The target is a DUF7674 domain-containing protein from Chryseobacterium.

Target sequence: MEKELILNLFNRIPDFKTKFDLDDDDPLFIVFGGLGTYIEELHNSKYKIVKYNIKSATIKNDQDILNIIFNYLSEIFNNDDQEIHNLINVSVWEVIPTLKHGYVIAKDFMSDLMYSEFLKNYPYENHKNDWDNENYYSEEELRRIFEPDSADL

Starting binder sequence: MSDEKIVEKAIKILKKLLAQFDIELTEEMEEKIYDAKPEIKRRGIKLFIGIVIAIGVEEAEKNAGGDKKLKRRIKNINNEKIESLIEYIKKV

Here is the predicted structure of the unmutated complex.
Amino acid sequence: MEKELILNLFNRIPDFKTKFDLDDDDPLFIVFGGLGTYIEELHNSKYKIVKYNIKSATIKNDQDILNIIFNYLSEIFNNDDQEIHNLINVSVWEVIPTLKHGYVIAKDFMSDLMYSEFLKNYPYENHKNDWDNENYYSEEELRRIFEPDSADL
Amino acid sequence: MSDEKIVEKAIKILKKLLAQFDIELTEEMEEKIYDAKPEIKRRGIKLFIGIVIAIGVEEAEKNAGGDKKLKRRIKNINNEKIESLIEYIKKV
């Protein structure tokens, strides 16, 4: 069951296993923690975030890989398994509020169901200043973050 | 399972955990973990895993400096993750 989850993840996301030096018998929070780190790297590539040491890498196809990651997460989230929801929340979603554009990533790439649950666990107001400086979201980004689901305005 | 294998597994997992914070496991950290090996028999595997995590957390906090996002992620290492590491270590 856990091993099947990990193997599906490795097959779904190219090079993920090798990139993060993961094994199919590693603890789930280590494997999913790697996924959180990958989301951070993709975010930094997408938004051209320059790290202090200038070692940040541009990742080709970063948006496509983000879609693959969040589609995978949506698929396992739809199983309505509380242990899976908790795993995602404590190993993957914990990274997102720490990203300069994290709430935009969540809005743009999560399914409506996932985004709704994400906001319950990580309300914008509780985390809006988790980045190094004051809030980095533009007025347009703030509007997108709080926009009702596009399907039902 | 031998105490030596427990230590080797603990080092392997700490290395992967630290890599998520962009931190390399140092020889100094490995020596500290090996120095704690007697605690497995004296005080149990749970305490030993706690020591290993504390070594990793201490190093991660030193590297965080004023980085608010990194400090939040370090604080999220909790009892649930410790129990998961104990289960991993007990697997053959």
């Amino acid at each position: 069951m856990e091993k099947e989850l990990i193997l599906n993840l490795f097959n779904r996301i190219p090079d993920f296993k090798t990139k993060f030096d993961l094994d199919d018998d590693d603890p789930l929070f280590i494997v999913f923690g790697g996924l959180g780190t990958y989301i951070e790297e993709l975010h930094n590539s997408k938004y051209k975030i320059v790290k202090y040491n200038i070692k940040s890498a541009t990742i080709k196809n970063d948006q496509d890989i983000l879609n693959i990651i969040f589609n995978y997460l949506s698929e396992i989230f739809n199983n309505d398994d509380q242990e899976i929801h908790n795993l995602i929340n404590v190993s993957v979603w914990e990274v997102i509020p720490t990203l300069k554009h994290g709430y935009v990533i969540a809005k743009d790439f999560m399914s409506d169901l996932m985004y709704s649950e994400f906001l319950k666990n990580y309300p914008y107001e509780n985390h809006k200043n988790d980045w190094d400086n004051e809030n980095y979201y533009s007025e347009e980004e703030l509007r997108r973050i709080f926009e009702p689901d596009s399907a039902d305005l | 399972m031998s105490d030596e294998k427990i230590v080797e597994k603990a080092i392997k997992i700490l290395k992967k955990l630290l890599a998520q914070f962009d931190i390399e496991l140092t020889e100094e950290m490995e020596e500290k973990i090996y120095d704690a090996k007697p605690e497995i028999k004296r005080r149990g595997i749970k305490l030993f895993i706690g020591i290993v995590i504390a070594i990793g957390v201490e190093e991660a906090e030193k590297n965080a400096g004023g980085d608010k996002k990194l400090k939040r992620r370090i604080k999220n290492i909790n009892n649930e993750k410790i129990e998961s590491l104990i289960e991993y270590i007990k697997k053959v």

All structures and binding effects described here come from computation, not from experiment.

What happens with K16Y and K69L? In the parent, binder K16 forms salt bridges with target D23 and D26, hydrogen-bonds to the D21 backbone and lies against I30, while binder K69 rests on target T98.

The design ranks far lower, with no reliable placement on the target. Losing a positive charge beside the aspartates is a plausible cause, though neither mutation is tested alone.

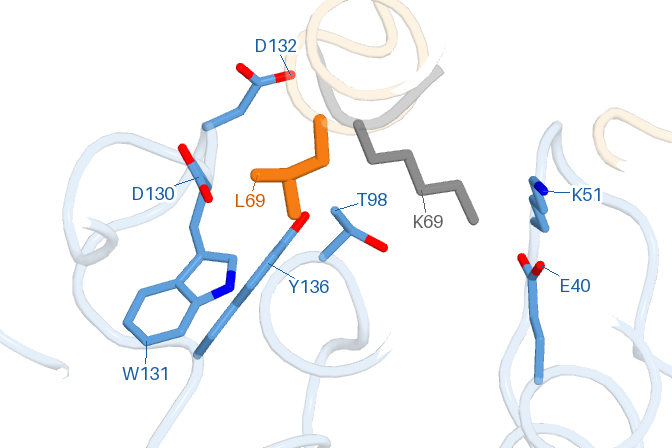
K69L near target T98, D130 and W131, with the old side chain gray, the new one orange and target residues blue. In every panel, a dashed line is a polar contact in that particular model; some don't hold up in repeat predictions, and the text doesn't count them.

How do Q20D and L85K fare? Binder Q20 hydrogen-bonds to the backbone of target I30 and sits against G33, and binder L85 contacts target F29.

They are predicted to weaken binding greatly, and the pose becomes uncertain. Both bring charge to a largely nonpolar patch, where burying it is probably costly.

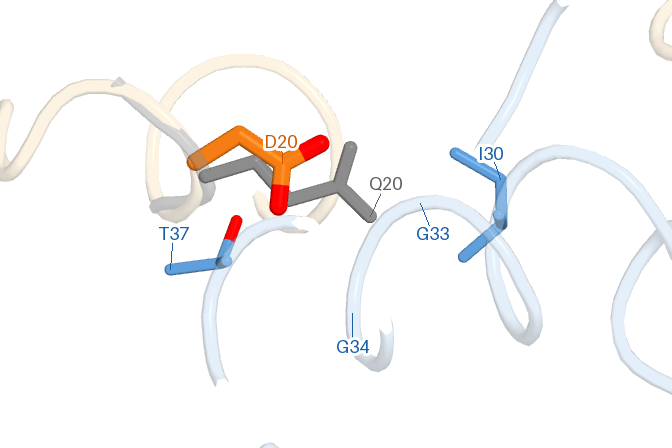
Q20D, overlaid on the parent's pose, near target I30, G33, G34 and T37.

What about K16L with R72E? These replace the binder lysine that pairs with target D23 and D26 and the arginine that pairs with target D130.

The pair is predicted to destabilize the complex severely, leaving no dependable pose. Leucine cannot form salt bridges and glutamate may repel D130, so either could contribute.

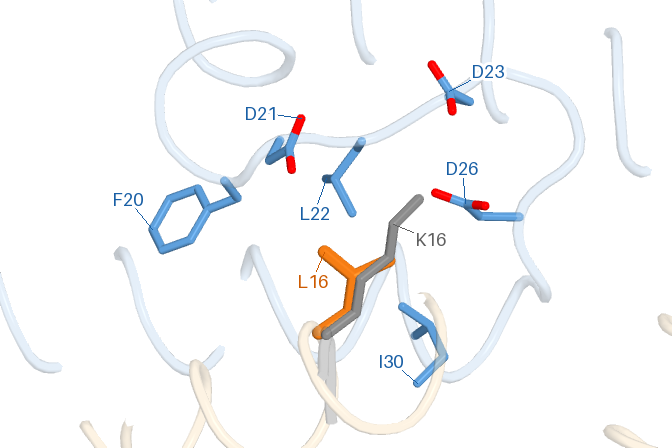
K16L near target D21, D23, D26 and I30.

Where do K16Y, Q20N and E80S lead? Binder K16 meets the target's acidic loop, Q20 contacts target I30 and G33, and E80 hydrogen-bonds to target N86.

This design ranks far below the parent, and its position is unresolved. The lysine's charge is gone and asparagine may be too short to replace glutamine, but the effects cannot be separated.

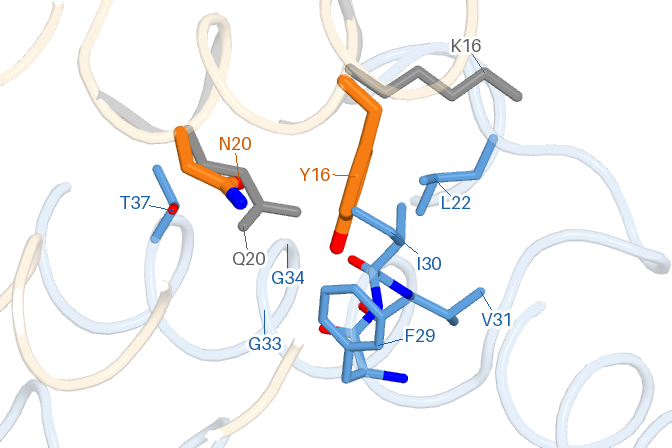
K16Y and Q20N, overlaid on the parent's pose, near target L22, I30, G33 and T37.

What does R72Q do alone? The binder arginine, on helix 4, forms a salt bridge with target D130.

The ranking is essentially unchanged, and the parent stays. Q72 makes no lasting target contact, which suggests that this salt bridge contributes little, perhaps because water competes for both charges.

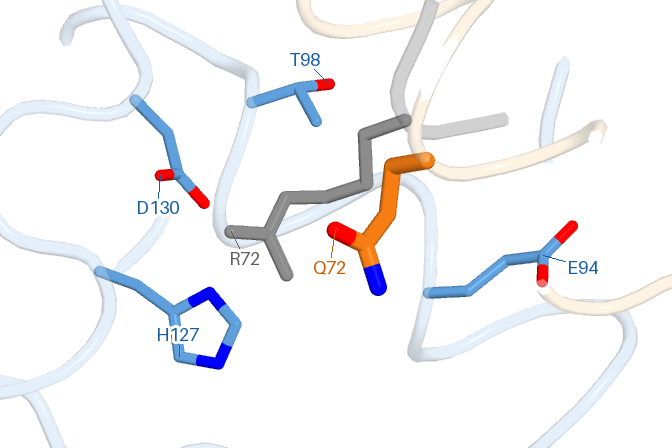
R72Q near target E94, T98, H127 and D130.

What follows from N76E, K81S and Y88T? Binder N76 hydrogen-bonds to target E94, K81 pairs with that glutamate and touches target F29, and Y88 lies over target D25, D26 and P27.

Together they are predicted to weaken binding, and no trustworthy pose emerges. E94 would lose a positive partner and gain a negative neighbor, while threonine covers less surface than tyrosine. Any of these may matter.

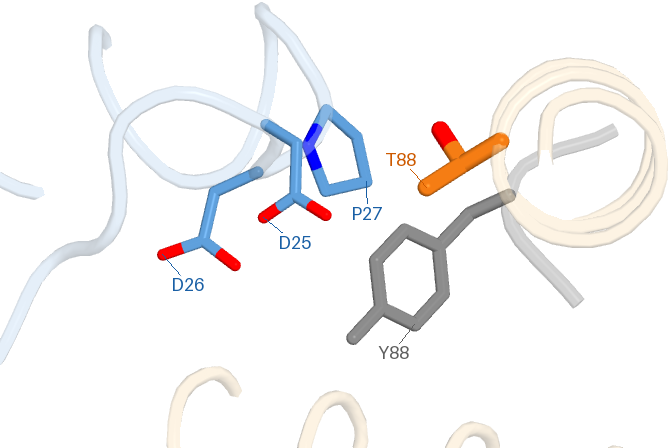
Y88T near target D25, D26 and P27.

How does the binder respond to K16F and E80N? The original lysine bridges target D23 and D26, and the glutamate hydrogen-bonds to target N86.

It ranks much lower and has no well-defined pose. Every design replacing K16 has now fallen sharply, which points to a need for its charge, although another mutation always accompanies it.

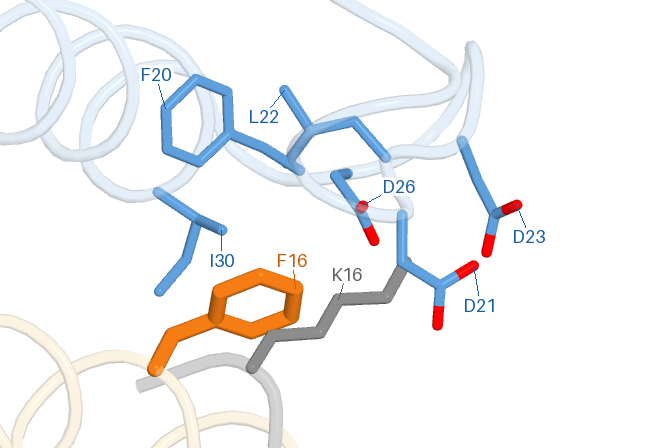
K16F near target D21, D23, D26 and I30.

What comes of Q20L and K69R? Binder Q20 lies by target I30 and G33, with a hydrogen bond to the I30 backbone, and K69 touches target T98.

The pair is predicted to strengthen binding, and this design becomes the parent. L20 packs against target I30 and G33 while its backbone hydrogen-bonds to T37, and R69 reaches target W131 as well as T98. Binder D22 also picks up target I54, and binder K81 picks up target V90. Leucine probably suits the surface left open by glycine, and arginine's flat end suits an aromatic neighbor, but their shares are unknown.

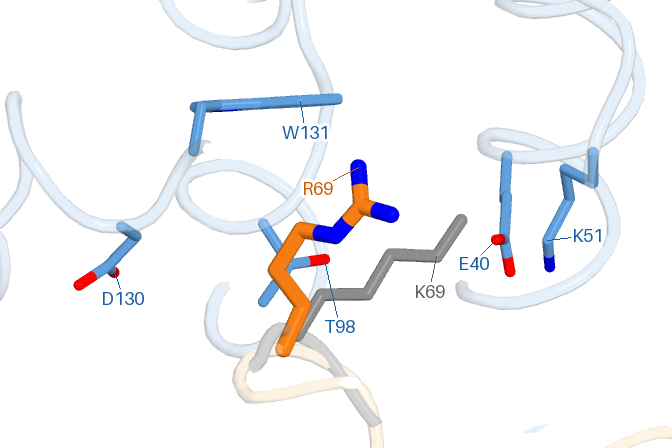
K69R near target E40, T98, D130 and W131.

What is the effect of L20A? The binder leucine, on helix 1, covers target I30 and G33 and makes a backbone hydrogen bond to T37.

Predicted binding weakens sharply, so leucine stays. A20 keeps the hydrogen bond but loses the packing, implying that nonpolar bulk is what counts here.

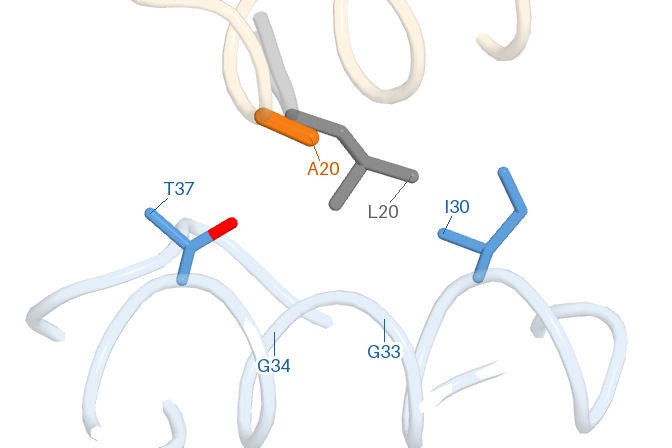
L20A near target I30, G33, G34 and T37.

And R73Q? Binder R73 forms a salt bridge with target E40 and lies along V95 and T98.

The design ranks lower and is set aside. Q73 touches target E94 instead. Binder R69 takes over the bridge to E40, and target I30 gains binder I13 but loses binder L17. The rearrangement apparently fails to make up for arginine's reach and charge at position 73.

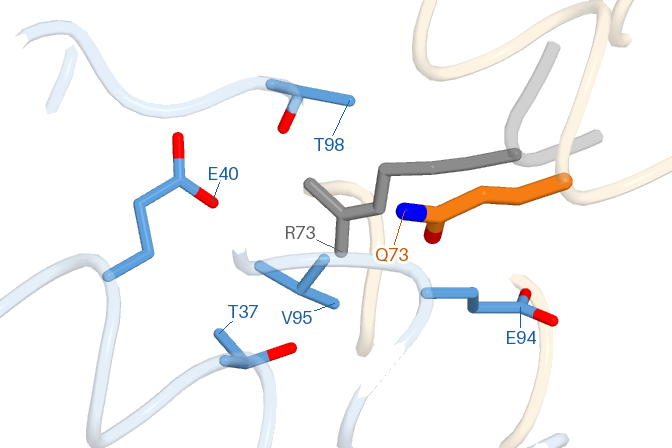
R73Q near target E40, E94, V95 and T98.

What does K46E bring? This binder lysine, on helix 3, has no stable contact with the target.

The mutation is predicted to stabilize the complex and is carried forward. E46 makes no lasting target contact either, so the contacts do not explain the gain.

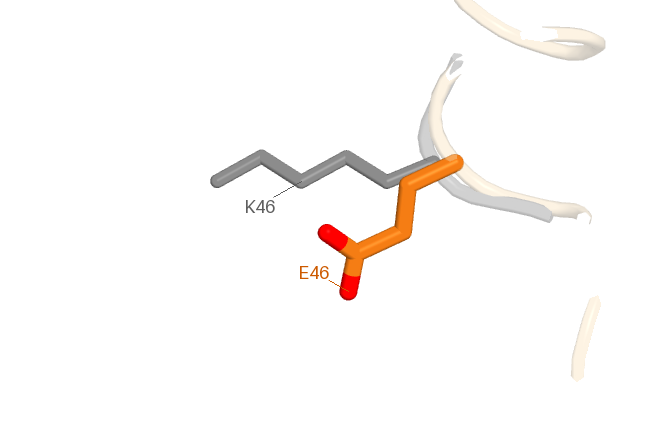
K46E, with no target residue close enough to draw.

How does L20A behave in this new parent? Binder L20 still sits against target I30 and G33.

Once more the design ranks far lower, and leucine is retained. A20 has only its backbone bond to target T37. Binder K16 gains contact with target I30, while binder L17 loses target F29. The repeat supports the inference that alanine leaves this patch underfilled.

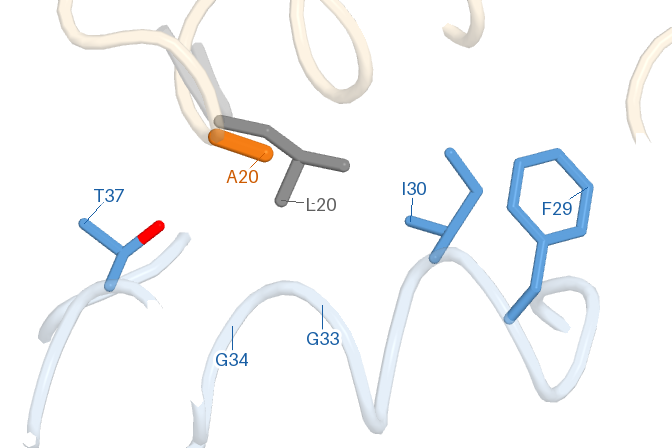
L20A near target F29, I30, G33 and T37.

What happens when D22Q joins K91R? Both lie in binder loops, where D22 now has no persistent target contact and K91 only grazes target D25.

The design ranks higher and becomes the parent. Q22 rests on target T37 and hydrogen-bonds to E41, and R91 hydrogen-bonds to the backbone of target D25. Removing a negative charge near E41 and extending a donor toward D25 could both help.

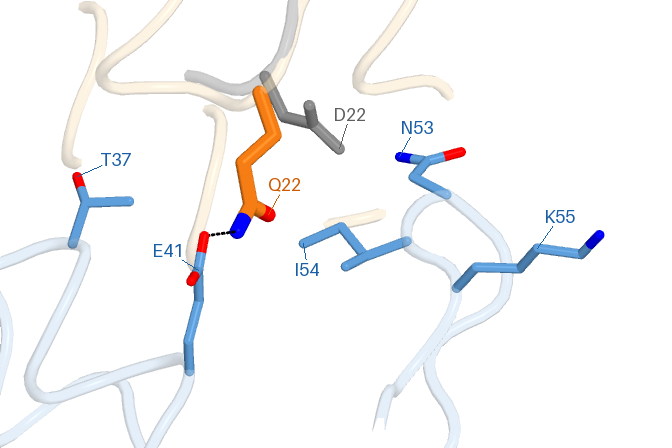
D22Q near target T37, E41 and I54.

What about K75E? Binder K75 lies on helix 4 without any regular target contact.

Predicted binding is about the same, and the mutation is not kept. E75 also stays clear of the target, which probably explains why reversing the charge matters so little.

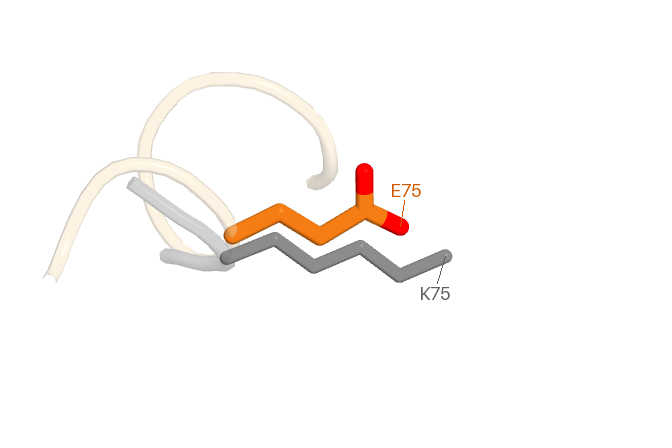
K75E, with no target residue near enough to show.

How do K5E, R43K and A60L fare? These binder positions lie on helices 1, 2 and 3, and none holds a steady contact with the target.

The combination is predicted to strengthen binding and is kept. The new residues do not engage the target either. Binder R69 gains target D130 and R72 gains target H127, while binder Q22 loses its bond to target E41 and R73 loses target V95. An indirect effect through the binder's fold is possible, but no single mutation can be credited.

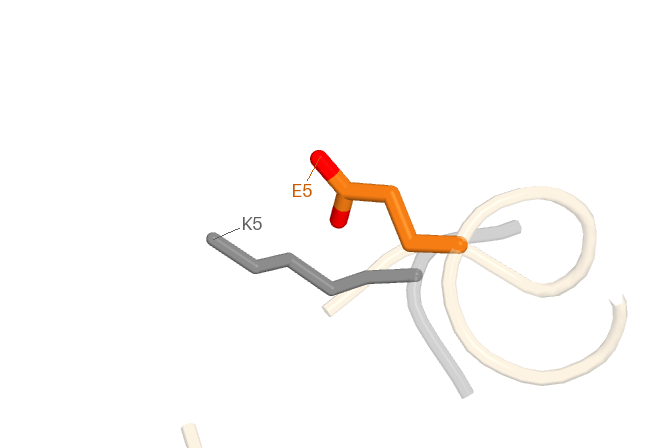
K5E, with no target residue within drawing range.

Which design ranks highest overall?

It is this last one, which carries K5E, Q20L, D22Q, R43K, K46E, A60L, K69R and K91R. It ranks far above the start, with a confidently modelled interface.

Final binder sequence: MSDEEIVEKAIKILKKLLALFQIELTEEMEEKIYDAKPEIKRKGIELFIGIVIAIGVEELEKNAGGDKRLKRRIKNINNEKIESLIEYIKRV

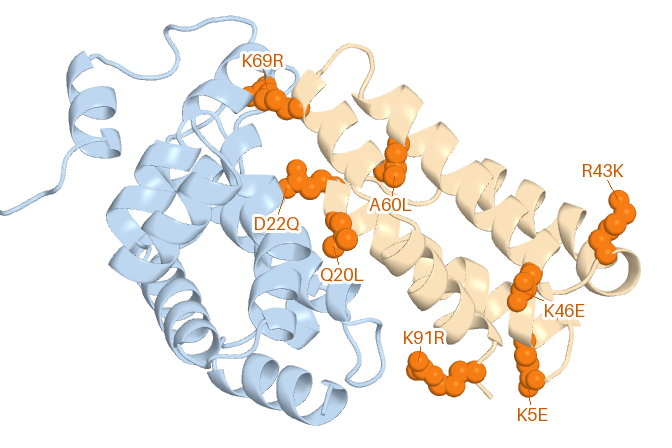
The final complex, with the target pale blue, the binder pale orange and side chains that differ from the start as orange spheres.

What does this target want from a binder?

The predictions favor a nonpolar center bordered by positive side chains. Binder L17, L20 and L85 cover the patch formed by target F29, I30 and G33, with binder I13 and Y88 on target P27. The clearest evidence is for leucine-sized bulk at position 20.

Around that center, the modelled interface pairs binder K12 and K16 with the target's acidic D23–D26 loop, R73 with target E40, and K81 and N76 with target E94. R73 is supported by a single mutation, whereas K16, N76 and K81 are altered only in combinations. Binder R69 against target T98 and W131, Q22 against target T37, and R91 at the target D25 backbone all arrive in higher-ranking pairs. Binder position 72 tolerates glutamine, and position 75 tolerates glutamate.

The predictions argue against shrinking L20 to alanine or replacing R73 with glutamine. Less directly, they disfavor swapping K16 for a nonpolar or aromatic residue, placing charge on the nonpolar patch, and setting acidic side chains opposite the target's own.